Target, a host attachment protein from Piscirickettsiaceae: MKPVWILIADSSRARIFTAENSVAELVEIESLNHSEGRLLDQDLTSDQLGRSKESDGSSGHSYVGEIDPKEQENIHFAKRVTQHLCHELNLNKFENLFVVASPAFLGALRSACSNQLKKHIAFSLNKNVVTKTPEQIRSYLPVSLLT

Starting design, a 94-residue minibinder: GLTKEDRKLIRALTKALAGDEDAKKKAKKLLKKFRKEYKDDPEKVLEAMAALDDYLEANGLEDKALSVARIMSKIAQNPDHMEDFYDYIDKEFQ

The predicted pose of the binder on its target:
């Protein structure tokens, strides 16, 4: 039986836990930070930099008909998280994924999920619990982690 | 989002659950209106409960916050469990 994976996230941080069975304690196996991914992606082409609204934008909401910078960063981080989960799914590391994320970020995660990954989401809840202990996080999940 | 009236309810519920007897009367009135307004809206109920959970924890009512969290999980699985939230509040106010 493959372990259950649990994603706990907000726009800045994603924590991934496993449980070996429906009643096992949560074990944190990964932590992804938005800033760390940003640092690794610094090698951009000059054409992309010249077309990026990051470098051409002023403060505030000067962008006409475009996604504000905060939403854009949420989409970018959500894509990294879902791509990672899809990769691990393809390696058969889990079959069932439980998600608890801040409301704004859960929306970004759902939009970034492939159809393959969506089929494996057994539970989702709009709540930011990223700073909580594994014991506290367990209270937001179903009593049984089986699907 | 939570309306101004919803936020009044959350504050009154937090005070009542902390033992404020005057707040219980106010919370009961606001909750009756809330229950009627959102009878078929589990997402709004969950949003309000998420705020209540935050307020309870911020006020040192951790056991009550855990109870709310468990009920939120049940509602997320099956909206028919919305009644468990109202039953919990009724029990706590006895």
């Amino acid at each position: 039986m493959k372990p259950v994976w649990i994603l706990i996230a907000d726009s800045s941080r994603a924590r991934i836990f496993t449980a070996e069975n429906s009643v096992a304690e949560l074990v944190e196996i990964e932590s992804l930070n938005h800033s760390e991914g940003r640092l690794l992606d610094q090698d951009l082409t000059s054409d992309q930099l010249g077309r990026s609204k990051e470098s051409d934008g002023s403060s505030g909401h000067s962008y006409v008909g475009e996604i504000d910078p905060k939403e854009q960063e949420n989409i970018h981080f959500a894509k990294r998280v879902t791509q990672h989960l899809c990769h691990e799914l393809n390696l058969n590391k889990f079959e069932n994924l439980f998600v608890v994320a801040s409301p704004a970020f859960l929306g970004a995660l759902r939009s970034a999920c492939s159809n393959q990954l969506k089929k494996h989401i057994a539970f989702s809840l709009n709540k930011n619990v990223v700073t909580k202990t594994p014991e506290q996080i367990r209270s937001y999940l179903p009593v049984s982690l089986l699907t | 989002g939570l309306t101004k009236e919803d936020r009044k309810l959350i504050r009154a519920l937090t005070k009542a659950l902390a033992g404020d007897e005057d707040a219980k009367k106010k919370a009961k009135k606001l909750l009756k209106k809330f229950r009627k307004e959102y009878k078929d809206d589990p997402e709004k109920v969950l949003e309000a409960m998420a705020a209540l959970d935050d307020y309870l924890e911020a006020n040192g009512l951790e056991d009550k916050a855990l109870s709310v969290a468990r009920i939120m999980s049940k509602i997320a699985q099956n909206p028919d469990h919305m009644e468990d939230f109202y039953d919990y509040i009724d029990k706590e106010f006895q």

The site on the target comprises strand residues Phe123, Ser124 and Leu125, helix residues Gln136, Ser139 and Tyr140, and loop residues Lys127, Lys132, Leu141 and Pro142. All structures and binding outcomes here are computed predictions, not measurements.

On the starting binder's helix 3, Asp53 and Asp54 form salt bridges with target Lys127, Ala50 makes a backbone hydrogen bond to that lysine, and Glu57 pairs with target Lys132. Binder Asp53 also packs against and hydrogen-bonds to target Tyr140. From helix 4, Ala69, Ser73, Ala76 and Gln77 cover target Phe123, Tyr140, Leu141 and Pro142. Each binder mutant is made from, and compared with, the best design so far, called the reference.

Q: Would you expect Asp54Thr+Glu57Leu to loosen the binder's hold?

A: Yes, the predicted hold is far looser. Both acids on helix 3 give way to uncharged residues, which cannot form the salt bridges to target Lys127 and Lys132, and no reliable bound arrangement emerges. Lost charge pairing is a likely cause, though neither edit is isolated.

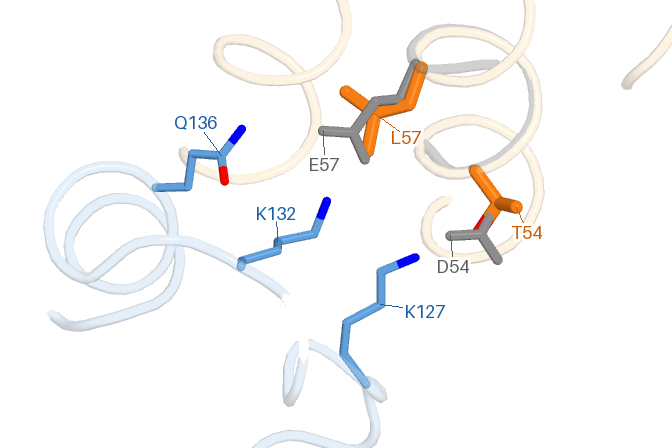
Asp54Thr+Glu57Leu laid onto the earlier pose beside target Lys127, Lys132 and Gln136, with old side chains gray, new ones orange and target residues blue. These views use one predicted model apiece and draw its polar contacts as dashes; the description keeps to bonds found in a majority of the models.

Q: Is Asp54Asn+Leu66Tyr predicted to be favourable or unfavourable for binding?

A: Strongly unfavourable, and the model cannot place the binder with confidence. Asparagine keeps roughly the shape of aspartate but lacks the charge that pairs with target Lys127. The tyrosine may also matter, since it puts a bulky ring on helix 4 where leucine only grazes target Ser139.

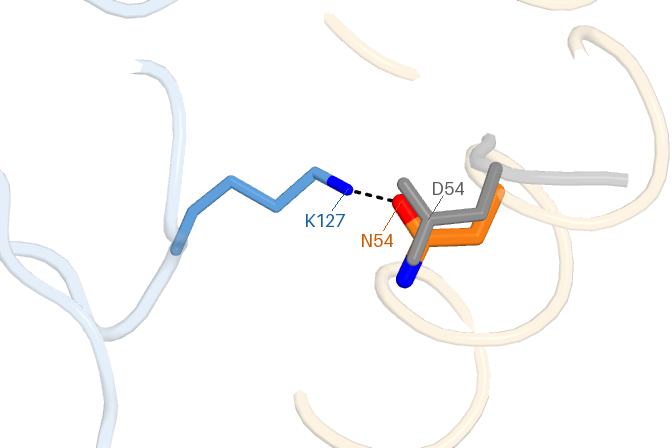
Asp54Asn beside target Lys127.

Q: In your view, does Gln77Glu make the binder stick better?

A: No, predicted binding is much worse. The glutamine on helix 4 rests against target Phe123 and Pro142, whereas the mutant has no dependable docking position. Glutamate is almost the same size, which suggests that a negative charge is poorly tolerated against these nonpolar rings.

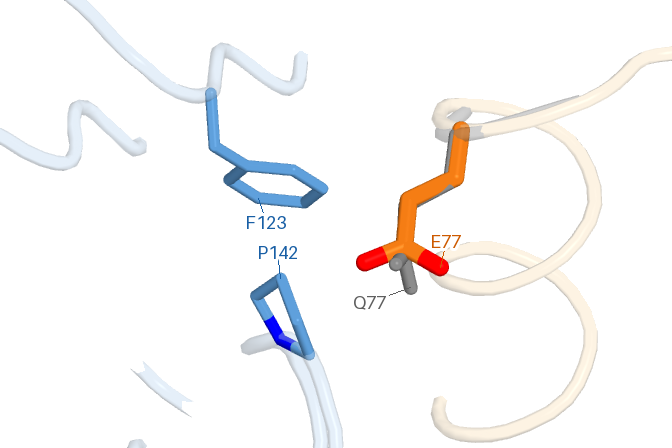
Gln77Glu overlaid on the earlier pose, with target Phe123 and Pro142.

Q: Should I expect Ala50Ser+Asp84Leu to leave binding intact, or change it?

A: Expect a change for the better, and this mutant becomes the reference. On helix 3, Ser50 keeps the backbone hydrogen bond to target Lys127, and its hydroxyl adds a hydrogen bond to the same residue. Position 84, on helix 5, has no lasting target contact before or after. The new bond is a plausible explanation, but the leucine could contribute indirectly.

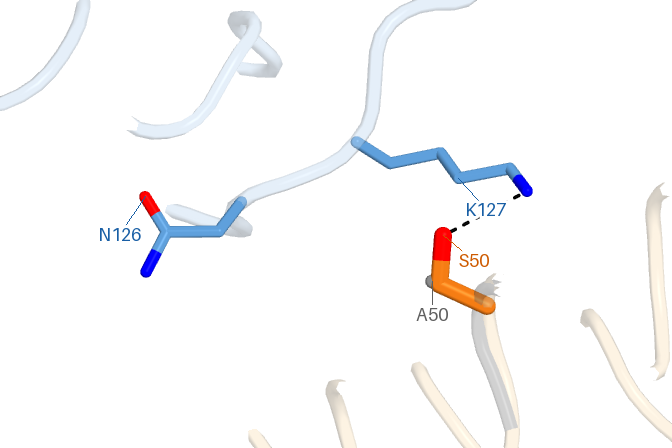
Ala50Ser with target Asn126 and Lys127.

Q: Would you expect Leu66Ile to weaken the hold on the target?

A: No, the modelled hold tightens, and Ile66 joins the reference. Leucine and isoleucine alike only brush target Ser139 from helix 4, so the contacts do not explain the gain.

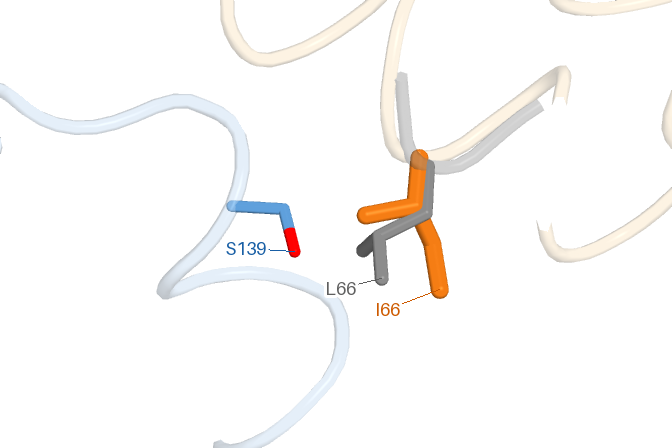
Leu66Ile near target Ser139.

Q: Does Asp54Ser+Arg70Ala count as favourable or unfavourable?

A: Very unfavourable in the prediction, which offers no trustworthy complex. Serine gives up the salt bridge to target Lys127, while alanine replaces a helix 4 arginine that has only marginal contact with target Ser139. Losing Asp54 is again the likelier cause, though it is not tested alone.

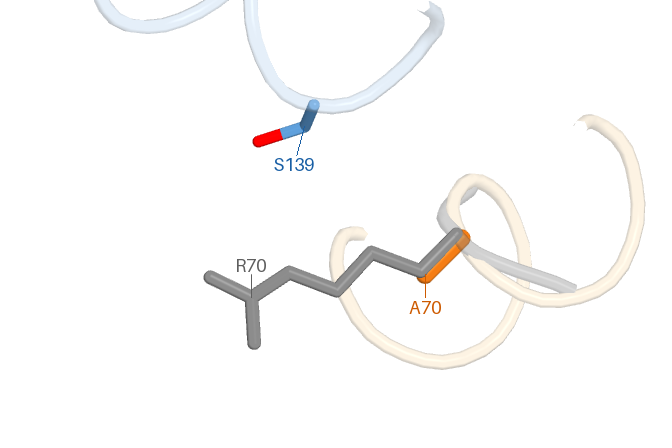
Arg70Ala placed on the earlier pose, near target Ser139.

Q: Would you say Ser50Ala+Phe93Leu helps the binder stick?

A: No, computed binding is worse. Ala50 keeps the backbone hydrogen bond to target Lys127 but loses the one from the hydroxyl, and new packing of binder Asp53 against that lysine apparently does not compensate. Position 93, on helix 5, makes no consistent target contact in either form. The reversal strengthens the case for Ser50, although a second edit is again present.

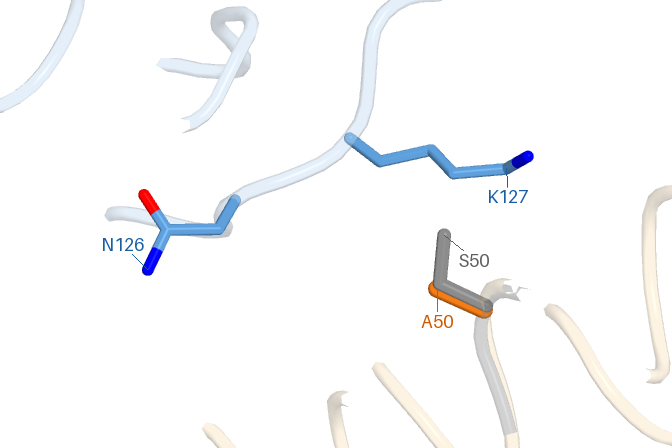
Ser50Ala with target Asn126 and Lys127.

Q: Should Asp63Lys+Lys91Arg change binding, or leave it intact?

A: Predicted binding stays about the same, and the reference is kept. Neither position 63 on helix 4 nor position 91 on helix 5 engages the target steadily, before or after. That probably explains why even a charge reversal passes with little effect.

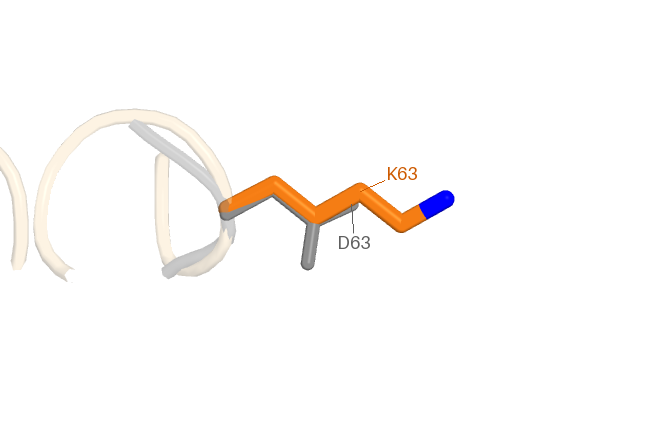
Asp63Lys, with no target residue close enough to draw.

Q: Is Glu57Arg+Gln77Met likely to loosen the binder's grip?

A: Yes, the predicted grip is far weaker, and the binder's placement becomes uncertain. Arginine puts a positive charge where glutamate pairs with target Lys132, so repulsion is plausible. Methionine also replaces the glutamine lying against target Phe123 and Pro142, and the two effects cannot be separated.

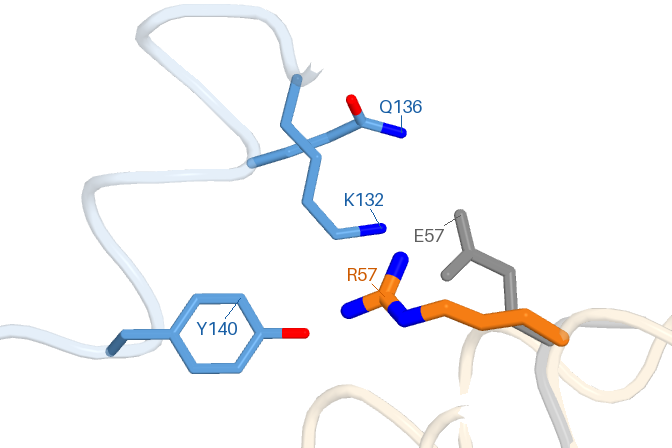
Glu57Arg laid onto the earlier pose, with target Lys132, Gln136 and Tyr140.

Q: Favourable or unfavourable: how does Ile66Val+Ala76Phe come out?

A: Highly unfavourable for modelled binding, with no convincing docked structure. On helix 4, the small Ala76 sits against target Phe123, and a whole aromatic ring may not fit there. Valine also shortens the side chain that skims target Ser139, at a position already shown to matter.

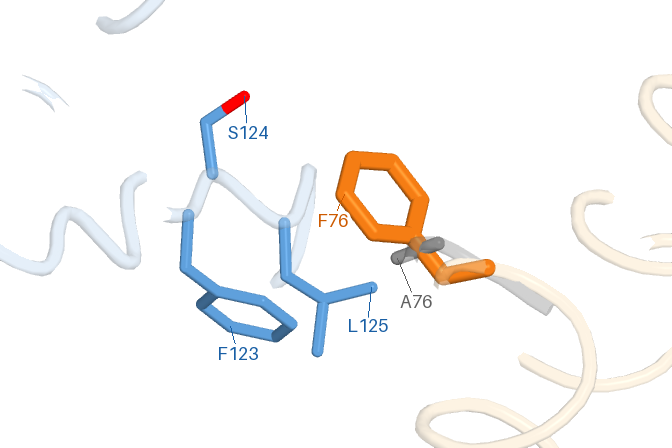
Ala76Phe with target Phe123, Ser124 and Leu125.

Q: Do you think Ala69Val+Gln77Val makes the binder stick better?

A: No, it makes predicted binding much worse. Both valines keep their predecessors' partners: target Ser139 and Tyr140 for position 69, and target Phe123 and Pro142 for position 77. Elsewhere, binder Asp53 and Ser73 stop packing against target Tyr140, and Ser73 loses its hydrogen bond to that residue's backbone. The branched side chains may shift how helix 4 sits.

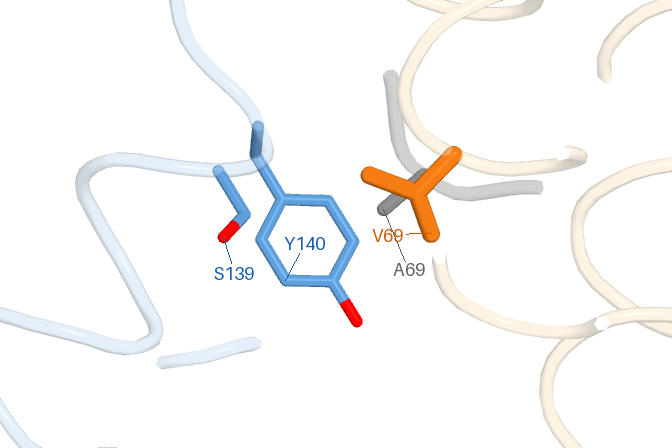
Ala69Val with target Ser139 and Tyr140.

Q: Should I expect binding to stay as it is with Asp54Ile+Ala76Phe?

A: No, expect a large change for the worse. Isoleucine cannot form the salt bridge to target Lys127, phenylalanine may crowd target Phe123 where alanine fits, and the model settles on no clear binding mode. Both positions feature in earlier losses, so either edit could be responsible.

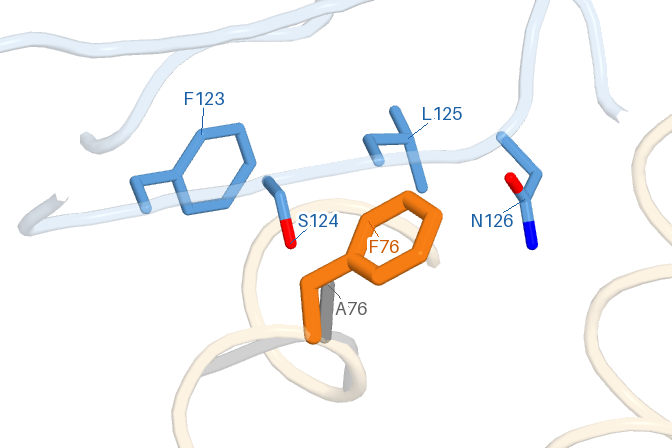
Ala76Phe overlaid on the earlier pose, with target Phe123, Ser124, Leu125 and Asn126.

Q: Would you expect a looser hold from Ser50Gln+Asp53Asn?

A: Yes, far looser by prediction, with no reliable placement on the target. In the reference, Ser50 hydrogen-bonds to target Lys127, while Asp53 pairs with that lysine and engages target Tyr140. Asparagine removes the charge, and glutamine may be too long to reproduce serine's bond. Either could upset this polar cluster.

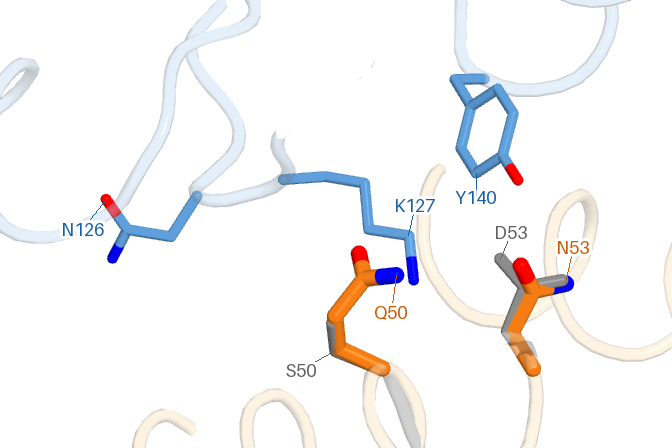
Ser50Gln+Asp53Asn placed on the earlier pose, with target Asn126, Lys127 and Tyr140.

Q: Is Ala69Met+Met72Trp favourable or unfavourable for binding?

A: The prediction is markedly unfavourable and leaves the bound position in doubt. On helix 4, Ala69 nestles against target Ser139 and Tyr140, while Met72 lightly meets target Leu125 and Lys127. Both edits add bulk, which may keep the helix from approaching closely.

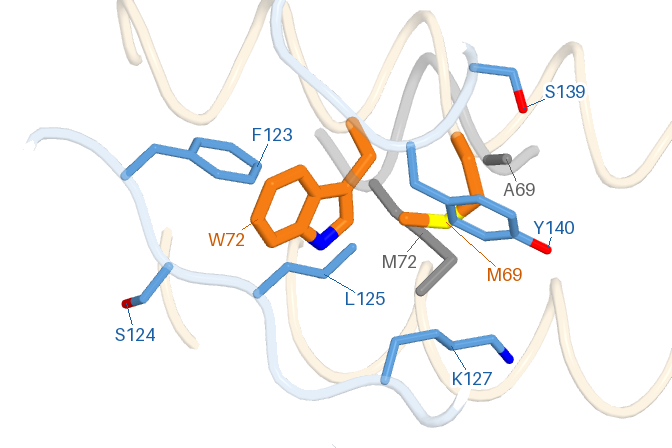
Ala69Met+Met72Trp with target Phe123, Leu125, Lys127, Ser139 and Tyr140.

Q: What is your view of Lys39Pro+Ser73Val: does the binder stick better?

A: Yes, predicted binding improves, and both edits enter the reference. Ser73 on helix 4 lies against target Tyr140 and hydrogen-bonds to the backbone of target Tyr140 and Leu141. Valine trades those bonds for packing among target Phe123, Tyr140, Leu141 and Pro142, while binder Ala69 loses contact with target Ser139. Filling this hydrophobic patch probably outweighs the losses. Loop position 39 has no persistent target contact either way, but an indirect effect of proline remains possible.

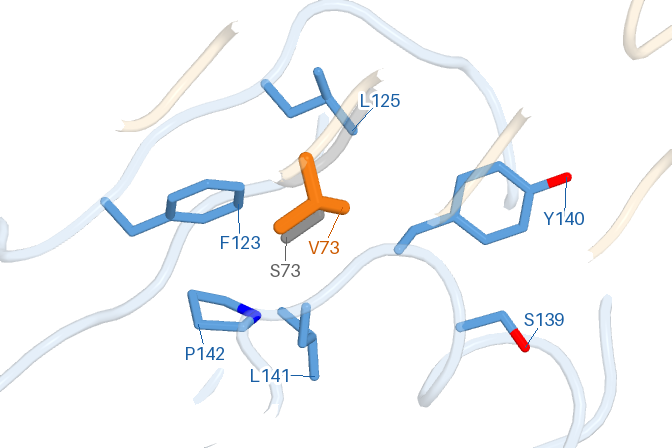
Ser73Val with target Phe123, Leu125, Ser139, Tyr140, Leu141 and Pro142.

Q: Should I expect Val73Ile+Ala76Ile to preserve binding, or alter it?

A: Expect it to alter binding, much for the worse, so the reference stands. Ile73 keeps valine's partners, and Ile76 reaches target Leu125 as well as Phe123. Binder Glu57 gains a hydrogen bond to target Tyr140, but Ser50 loses its hydrogen bonds to target Lys127, and Asp53 shifts its packing from target Tyr140 to Lys127. Extra bulk on helix 4 seems to disturb the fit of helix 3.

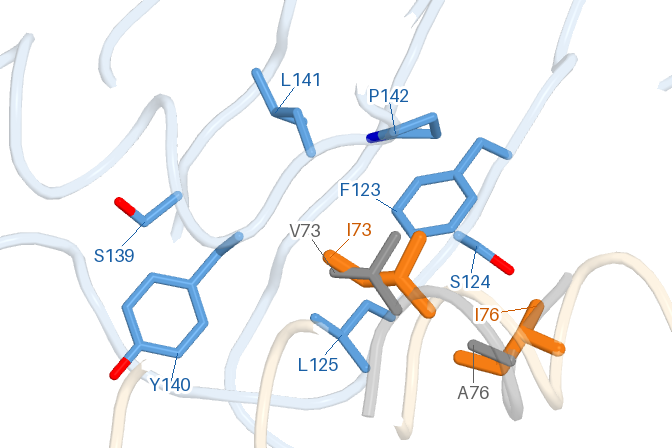
Val73Ile+Ala76Ile with target Phe123, Leu125, Tyr140, Leu141 and Pro142.

The best design overall carries Lys39Pro+Ala50Ser+Leu66Ile+Ser73Val+Asp84Leu. It is predicted to bind far better than the starting design, with a confidently modelled interface.

Its sequence: GLTKEDRKLIRALTKALAGDEDAKKKAKKLLKKFRKEYPDDPEKVLEAMSALDDYLEANGLEDKAISVARIMVKIAQNPDHMELFYDYIDKEFQ

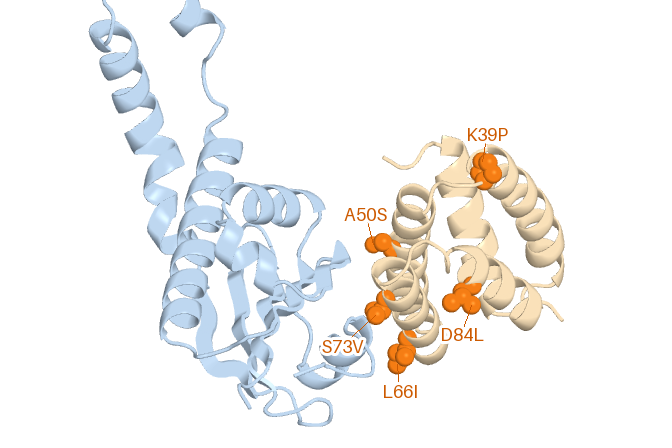
The whole final complex, with the target pale blue, the binder pale orange and side chains that differ from the start as orange spheres.

Q: What does this target want from a binder?

A: On helix 3, the predictions favour polar, acidic side chains: Asp53 and Asp54 facing target Lys127, Glu57 facing target Lys132, and a small hydroxyl at position 50. Every mutant that removes one of these acids fares far worse, though always alongside another edit.

On helix 4, they favour a compact fit against target Phe123, Tyr140, Leu141 and Pro142, with valine at 73, alanines at 69 and 76, and neutral glutamine at 77. Isoleucine is preferred to leucine at 66, for reasons the contacts do not reveal.

The predictions argue against neutralising or reversing the interface acids, putting a negative charge at 77, or enlarging the side chains around Val73, where added bulk can cost contacts elsewhere.